# Reading an antibody interface on Rpo5

The target is Rpo5, a subunit of DNA-directed RNA polymerase from a Candidatus Woesearchaeota archaeon.

Target sequence: MPKTIKIQDHILVPKHVLLTKEEAQALFSKYNITPSQMPMISAKDPAIKELNAEVGDVIKVLRNSQTEKDAVFFRIVKAD

The binder is an antibody Fv, numbered sequentially along each chain.

Starting sequences: VH: EVQLEQSGAELMKPGASVKISCKATGYTFTDYYMEWIKQRPGHSLEWIGEINLKTGKTYYNEKVKGKVTFTADASSNTAYMQLSSLTSEDSAVYYCARSRLVIAYWGQGTTLTVSS VL: DIELTQSPATLSVTPGDSVSLSCRASQSVGDFLHWYQQKSHESPRLLIKYASMLDSGIPSRFSGSGSGTDFTLSINSVETEDFGVYFCQQNRVYPFTFGGGTKLDIK

Here is the predicted structure of the unmutated complex.
């Protein structure tokens, strides 16, 4: 029988981390961006399901590629 | 379900102090900020300030400097706001509200009446 | 402090009407502008985050638009449960501030 695996633990799925308020504010200030300018992720996306994210929260996506170490991307949570 | 339960109405005399409580249930208390907001009759909402429930760091609106103190007890999932040296200008409904980035879930409010 | 000016102060409408409520900021807040509804004897309820992002569970008849200094909350086909006061709020700059509110009344 196959084991039940949480999607966030799968080796091919990048790590998703919910930013704190302070981290999100620093991000917005550093890049002079607004939430509407960010790529979005659904609140129901399996990769963030366990994070209890709310609409408007910021998700940090950590990708460890063979050619680009510590790649980081950000997304804002949307409804649906 | 997220719920913020505030302490009951207070009738106080000028010069006294009062402590309003806000008990959180349905979520991890220390993952959020607690915001405090004042609403006087016939006035808009006034942001009092916030406390980071993980670190205890506070930020107060300059207009309430020296009037207000925020504390919290993580073991009871309860945030507190203390108002000192009460005057009639402090008569209002006071709200606690949970936030991460945006003020989202509000308590039911606590009515404070300061009367001689 | 950033002043938020809401207009009109009061709107009287019949259920089924569509309305727009204005919020103007004294300086740019980008899209760090949020909308709340407060019904009589209730606490405020978050409707819209970041000018246009509908919060979870809010009916789709509510929508928001604008950026910078001029913002609009729209309600398509007002229902009887929508009567109350609507506040805008900015969290771009400390201290956070609220508008004076627009009261939506039954005609």
């Amino acid at each position: 029988m196959p084991k039940t695996i949480k999607i966030q633990d799968h080796i091919l799925v990048p790590k998703h981390v919910l930013l704190t308020k302070e981290e999100a504010q620093a991000l917005f200030s550093k890049y002079n961006i607004t939430p509407s300018q960010m790529p979005m992720i659904s609140a129901k996306d399996p990769a963030i399901k366990e994070l209890n994210a709310e609409v408007g929260d910021v998700i940090k996506v950590l990708r460890n590629s063979q050619t680009e170490k510590d790649a980081v991307f950000f997304r804002i949570v949307k409804a649906d | 379900e997220v719920q913020l339960e505030q302490s009951g109405a207070e009738l106080m005399k000028p010069g006294a102090s009062v402590k309003i409580s806000c008990k959180a249930t349905g979520y991890t208390f220390t993952d959020y900020y607690m915001e405090w907001i004042k609403q006087r009759p016939g006035h808009s909402l006034e942001w009092i300030g916030e406390i980071n429930l993980k670190t205890g760091k506070t930020y107060y609106n300059e207009k309430v400097k020296g009037k207000v103190t925020f504390t919290a007890d993580a073991s009871s999932n309860t945030a507190y706001m203390q108002l000192s040296s009460l005057t009639s200008e402090d008569s209002a409904v006071y709200y606690c509200a949970r936030s991460r980035l945006v003020i989202a879930y509000w308590g039911q409010g606590t009515t404070l009446t300061v009367s001689s | 402090d950033i002043e938020l000016t809401q207009s009109p102060a009061t709107l009287s409408v019949t259920p089924g009407d569509s309305v727009s409520l204005s919020c103007r900021a004294s300086q740019s807040v980008g899209d760090f502008l949020h909308w709340y509804q407060q019904k009589s004897h209730e606490s405020p309820r978050l409707l819209i985050k970041y000018a246009s992002m509908l919060d979870s569970g809010i009916p789709s008849r509510f929508s928001g638009s604008g950026s910078g200094t001029d913002f609009t909350l729209s309600i398509n086909s007002v229902e009887t449960e929508d009567f109350g006061v609507y506040f805008c709020q900015q969290n771009r700059v400390y201290p956070f501030t609220f508008g004076g509110g627009t009261k939506l009344d039954i005609k």

The target's site spans helical residues such as K21, E22, P35 and S36, strand residues such as L18, D57 and I76, and loop residues such as T34, E54 and V55. All structures and binding effects here are computed predictions, not measurements. Each mutant is made from, and compared with, the best design so far, called the template.

## 1. Light-chain position 31

Binding-wise, the mutant with D to H at light-chain position 31 is predicted to be impaired, so the template stays.

In CDR-L1, the aspartate hydrogen-bonds to target T34 and S36, including the S36 backbone. Histidine keeps only the packing against T34, and light-chain F32 loses its own contact with that residue. A small carboxylate probably suits these hydroxyl and backbone donors better than a ring does.

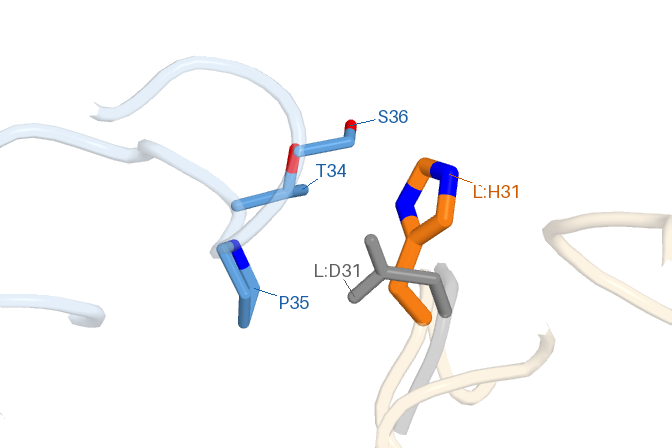
D to H at light-chain position 31 beside target T34, P35 and S36, with the old side chain gray, the new one orange and the target's residues blue. In every panel, a dashed line is a polar contact in that particular model; the text counts only contacts that most of the models share.

## 2. Heavy-chain position 100 and light-chain position 54

R to V at heavy-chain position 100, with L to A at light-chain position 54, appears to impair predicted binding severely. Neither is kept.

The CDR-H3 arginine lies against target L18 and forms a salt bridge with D57, while the CDR-L2 leucine only grazes target V55 and A79. The mutant cannot be placed reliably on the target. Losing the salt bridge is the likelier cause, but the mutations are not tested separately.

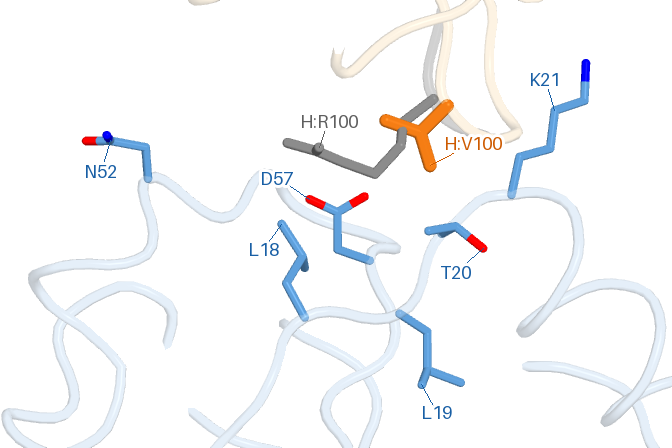
R to V at heavy-chain position 100, with the mutant laid onto the template's pose near target L18, K21 and D57.

## 3. Heavy-chain positions 101 and 105

L to D at heavy-chain position 101 and Y to F at position 105 together make the Fv bind far worse in the prediction. Both are dropped.

Within CDR-H3, L101 rests against target K21 and A24, and Y105 just brushes target E54. The mutant has no dependable modelled pose. Aspartate may be costly because it puts a charge into a nonpolar contact near target D57, though position 105 could also contribute.

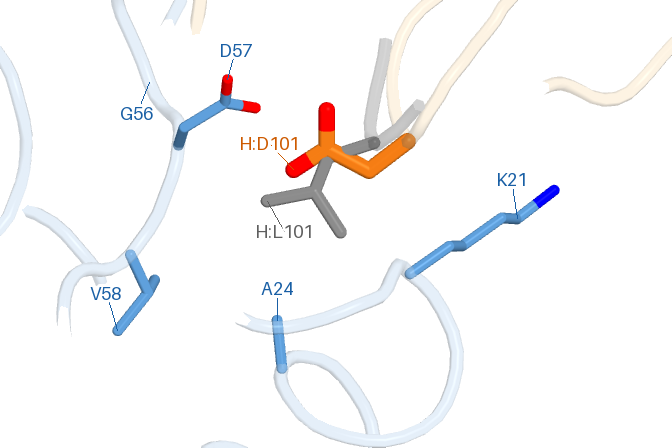
L to D at heavy-chain position 101, near target K21, A24 and D57.

## 4. Light-chain position 32

With F to Y at light-chain position 32, predicted binding is improved, and this mutant becomes the template.

The CDR-L1 phenylalanine packs against target F28, T34 and P35. Tyrosine keeps F28 and P35 and adds a hydrogen bond to the target's I33 backbone. Elsewhere, light-chain M53 gains contact with target M40, and light-chain D31 loses its bond to T34. The hydroxyl plausibly helps by adding a polar anchor to a ring that already fits.

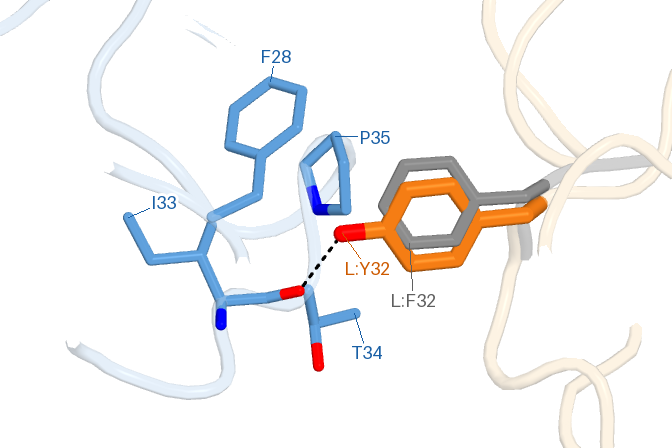
F to Y at light-chain position 32, beside target F28, I33, T34 and P35.

## 5. Light-chain positions 52 and 92

S to D at light-chain position 52, with R to W at position 92, appears to weaken modelled binding greatly. The template stands.

Both residues sit at the rim: S52 in CDR-L2 skims target S36, and R92 in CDR-L3 skims target N32 and I33. No trustworthy pose emerges for the mutant. The pair adds bulk and makes the light chain more negative, but such faint contacts do not explain the loss.

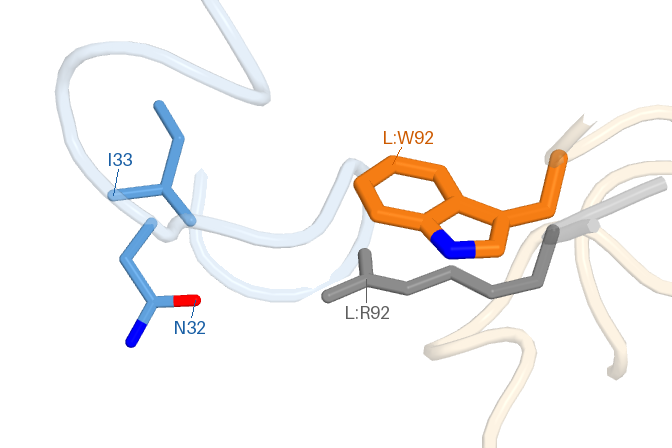
R to W at light-chain position 92, near target N32 and I33.

## 6. Heavy-chain position 104

A to Q at heavy-chain position 104 leaves the Fv's predicted binding about the same, and it is not adopted.

This CDR-H3 alanine has no consistent contact with the target. Glutamine reaches just far enough to brush target E54, apparently too lightly to matter.

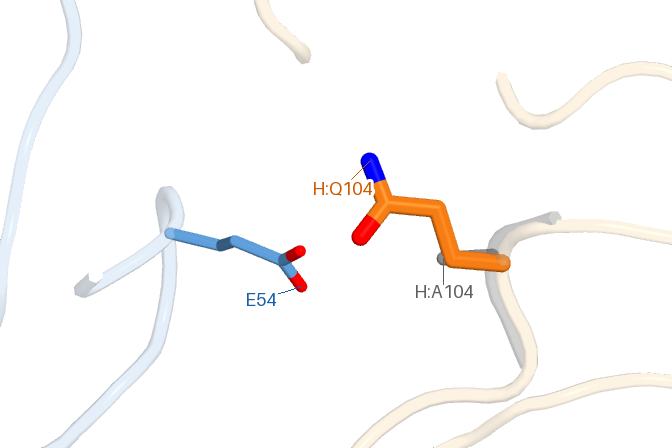
A to Q at heavy-chain position 104, near target E54.

## 7. Heavy-chain position 98

Binding-wise, R to G at heavy-chain position 98 gives a mutant predicted to be impaired. Arginine stays.

Glycine removes the salt bridge from CDR-H3 to target E54. Heavy-chain Y32 and Y105 now hydrogen-bond to E54, while heavy-chain Y33 stops packing against target E22. Neutral donors seem not to replace the charged partner, and glycine may also loosen the loop.

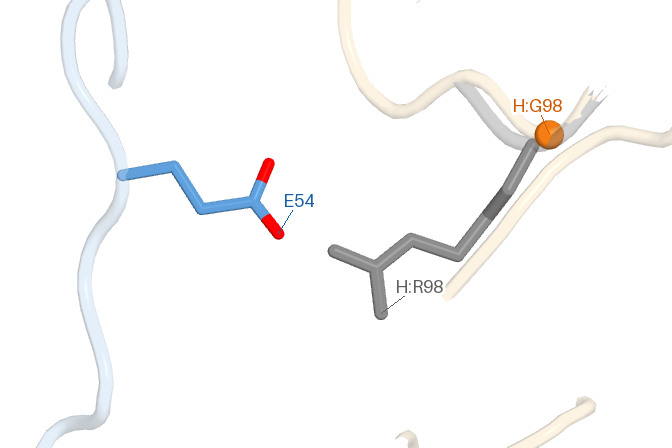
R to G at heavy-chain position 98, near target E54.

## 8. Heavy-chain position 32 and light-chain position 30

Y to F at heavy-chain position 32, with G to L at light-chain position 30, appears to improve predicted binding. Both enter the template.

The CDR-H1 ring is peripheral: tyrosine grazes target N52 and E54, and phenylalanine only E54. In CDR-L1, leucine packs against target T34 where glycine made no steady contact, and light-chain D31 regains its bond to T34. Light-chain Y32 and M53 lose their packing with target F28 and M40, respectively. Better coverage of T34 is a reasonable explanation, but neither mutation can be credited alone.

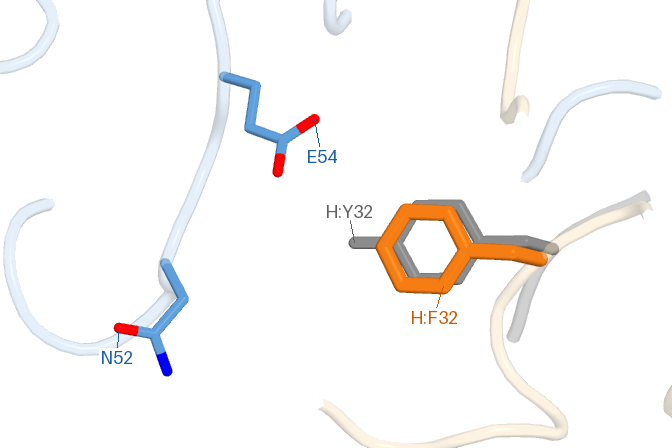
Y to F at heavy-chain position 32, near target N52 and E54.

## 9. Light-chain position 49

K to L at light-chain position 49 makes the Fv bind better in the prediction, and it is carried forward.

This framework lysine packs against target V55 and hydrogen-bonds to its backbone. Leucine keeps the packing without the bond, and light-chain Y94 gains a hydrogen bond to target K21. A nonpolar side chain may suit valine better because it avoids the cost of partly burying a charge.

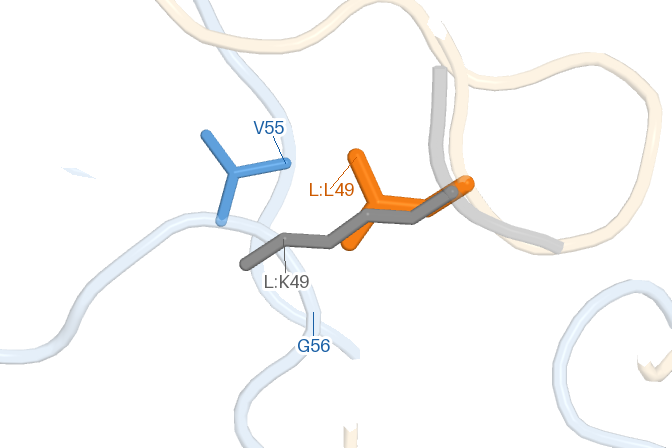
K to L at light-chain position 49, beside target V55 and G56.

## 10. Light-chain position 96

With F to L at light-chain position 96, predicted binding is essentially unchanged, as is the template.

The CDR-L3 phenylalanine only just reaches target K21, and leucine makes no lasting contact. The ring evidently contributes little at the interface.

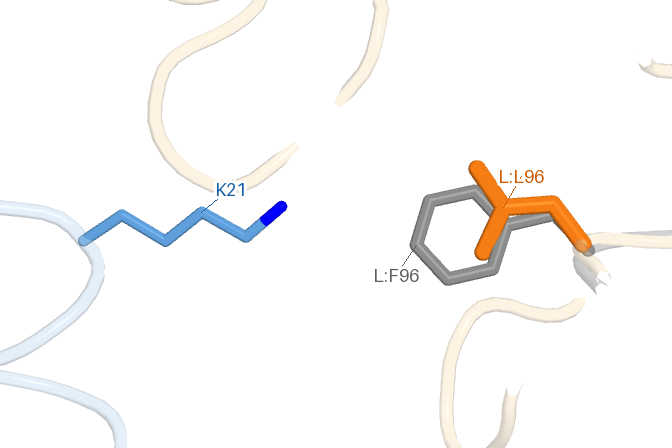
F to L at light-chain position 96, near target K21.

## 11. Heavy-chain position 104

A to Q at heavy-chain position 104, now on the newer template, appears to have no real effect on predicted binding. Alanine is retained.

Glutamine grazes target E54 and V55, which alanine does not steadily reach. As in mutant 6, mere proximity seems to add little.

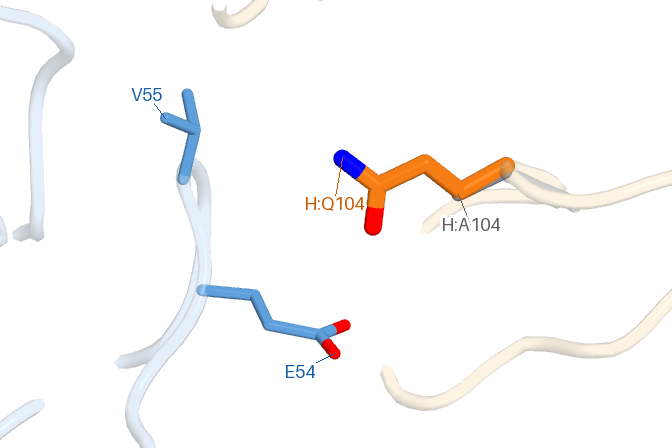
A to Q at heavy-chain position 104, near target E54 and V55.

## 12. Light-chain positions 31 and 32

D to Y at light-chain position 31 and Y to W at position 32 together make the Fv's modelled binding far worse. Both are discarded.

Tyrosine 31 packs against target T34 and P35 and bonds to the I33 backbone, but the aspartate's bonds to T34 and S36 vanish. Tryptophan 32 contacts target F28 in place of P35. Light-chain L30 loses T34, while light-chain Y50 gains packing and a backbone bond at target G56. The larger rings probably disturb the fit of CDR-L1. Their effects are not separable, although mutant 1 also argues for aspartate at 31.

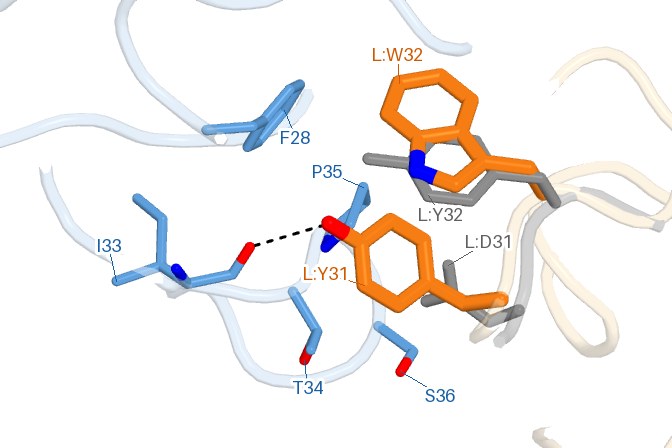
D to Y at light-chain position 31 and Y to W at position 32, beside target F28, I33, T34, P35 and S36.

## 13. Light-chain position 55

Binding-wise, the mutant with D to Y at light-chain position 55 is predicted to be about unchanged, so the template remains.

The CDR-L2 aspartate lightly touches target V55 and A79. Tyrosine packs against V55, but light-chain Y94 loses its bond to target K21. These changes may cancel, or both may be minor.

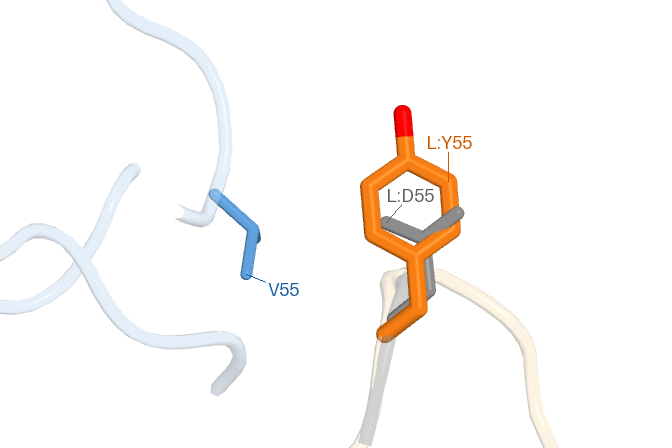
D to Y at light-chain position 55, beside target V55.

## 14. Light-chain positions 49 and 56

L to V at light-chain position 49, with S to G at position 56, appears to make little difference to predicted binding. Neither is taken up.

Valine packs against target V55 as leucine does, and CDR-L2 position 56 stays at the fringe of target V55 and A79. Light-chain Y50 gains packing against target G56. This fits the idea that position 49 mainly needs an aliphatic side chain.

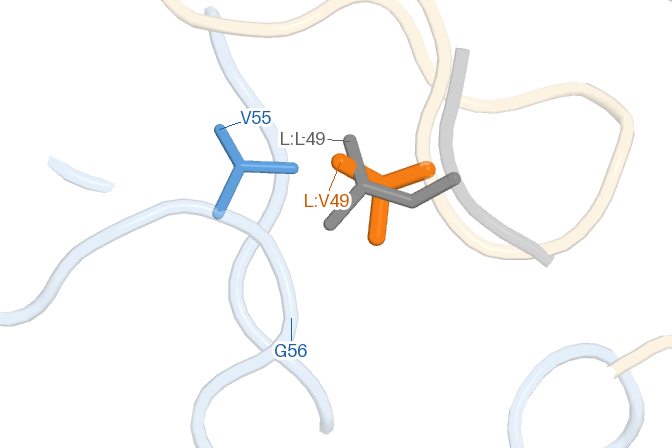
L to V at light-chain position 49, beside target V55 and G56.

## 15. Heavy-chain position 101

L to W at heavy-chain position 101 makes the Fv bind far worse in the prediction. Leucine stays.

Tryptophan keeps the contacts with target K21 and A24 and extends to Q25 and F28, while heavy-chain Y33 loses packing against target E22. The large ring may crowd the target helix and shift its neighbours, so a wider contact need not mean a better fit.

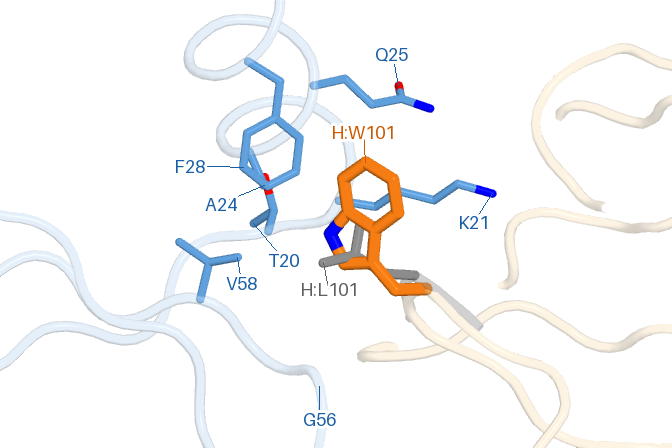
L to W at heavy-chain position 101, beside target K21, A24, Q25 and F28.

## What this target wants

The best design carries Y to F at heavy-chain position 32 and, in the light chain, G to L at 30, F to Y at 32 and K to L at 49. It is predicted to bind far better than the starting Fv, with a confidently modelled interface.

Final sequences: VH: EVQLEQSGAELMKPGASVKISCKATGYTFTDFYMEWIKQRPGHSLEWIGEINLKTGKTYYNEKVKGKVTFTADASSNTAYMQLSSLTSEDSAVYYCARSRLVIAYWGQGTTLTVSS VL: DIELTQSPATLSVTPGDSVSLSCRASQSVLDYLHWYQQKSHESPRLLILYASMLDSGIPSRFSGSGSGTDFTLSINSVETEDFGVYFCQQNRVYPFTFGGGTKLDIK

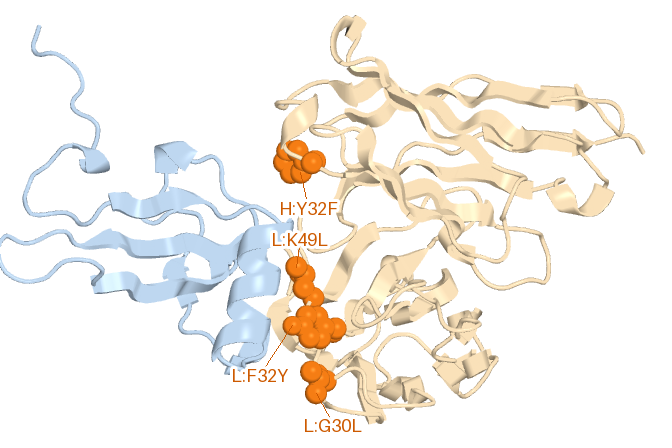
The whole final complex, with the target pale blue, the binder pale orange and the side chains that differ from the start as orange spheres.

On the heavy chain, the predictions favor arginine at 98 facing target E54, probably arginine at 100 facing target D57, and a medium-sized nonpolar leucine at 101 against target K21 and A24. Heavy-chain E50 pairs with target K21, and heavy-chain Y33 and N52 bond to target E22, though none is mutated here.

On the light chain, they favor aspartate at 31 for target T34 and S36, tyrosine at 32 against target P35, and an aliphatic residue at 49 against target V55. Leucine at 30 covers target T34, with its benefit seen only alongside heavy-chain F32. Light-chain Y50 and M53, also untested, pack around target I76.

The predictions disfavor removing the CDR-H3 arginines, putting rings at light-chain position 31, and placing tryptophan, or probably aspartate, at heavy-chain position 101. Changes at heavy-chain position 104 and light-chain positions 55 and 96 offer little, yet the rim is not always forgiving, as the paired mutations at light-chain positions 52 and 92 suggest.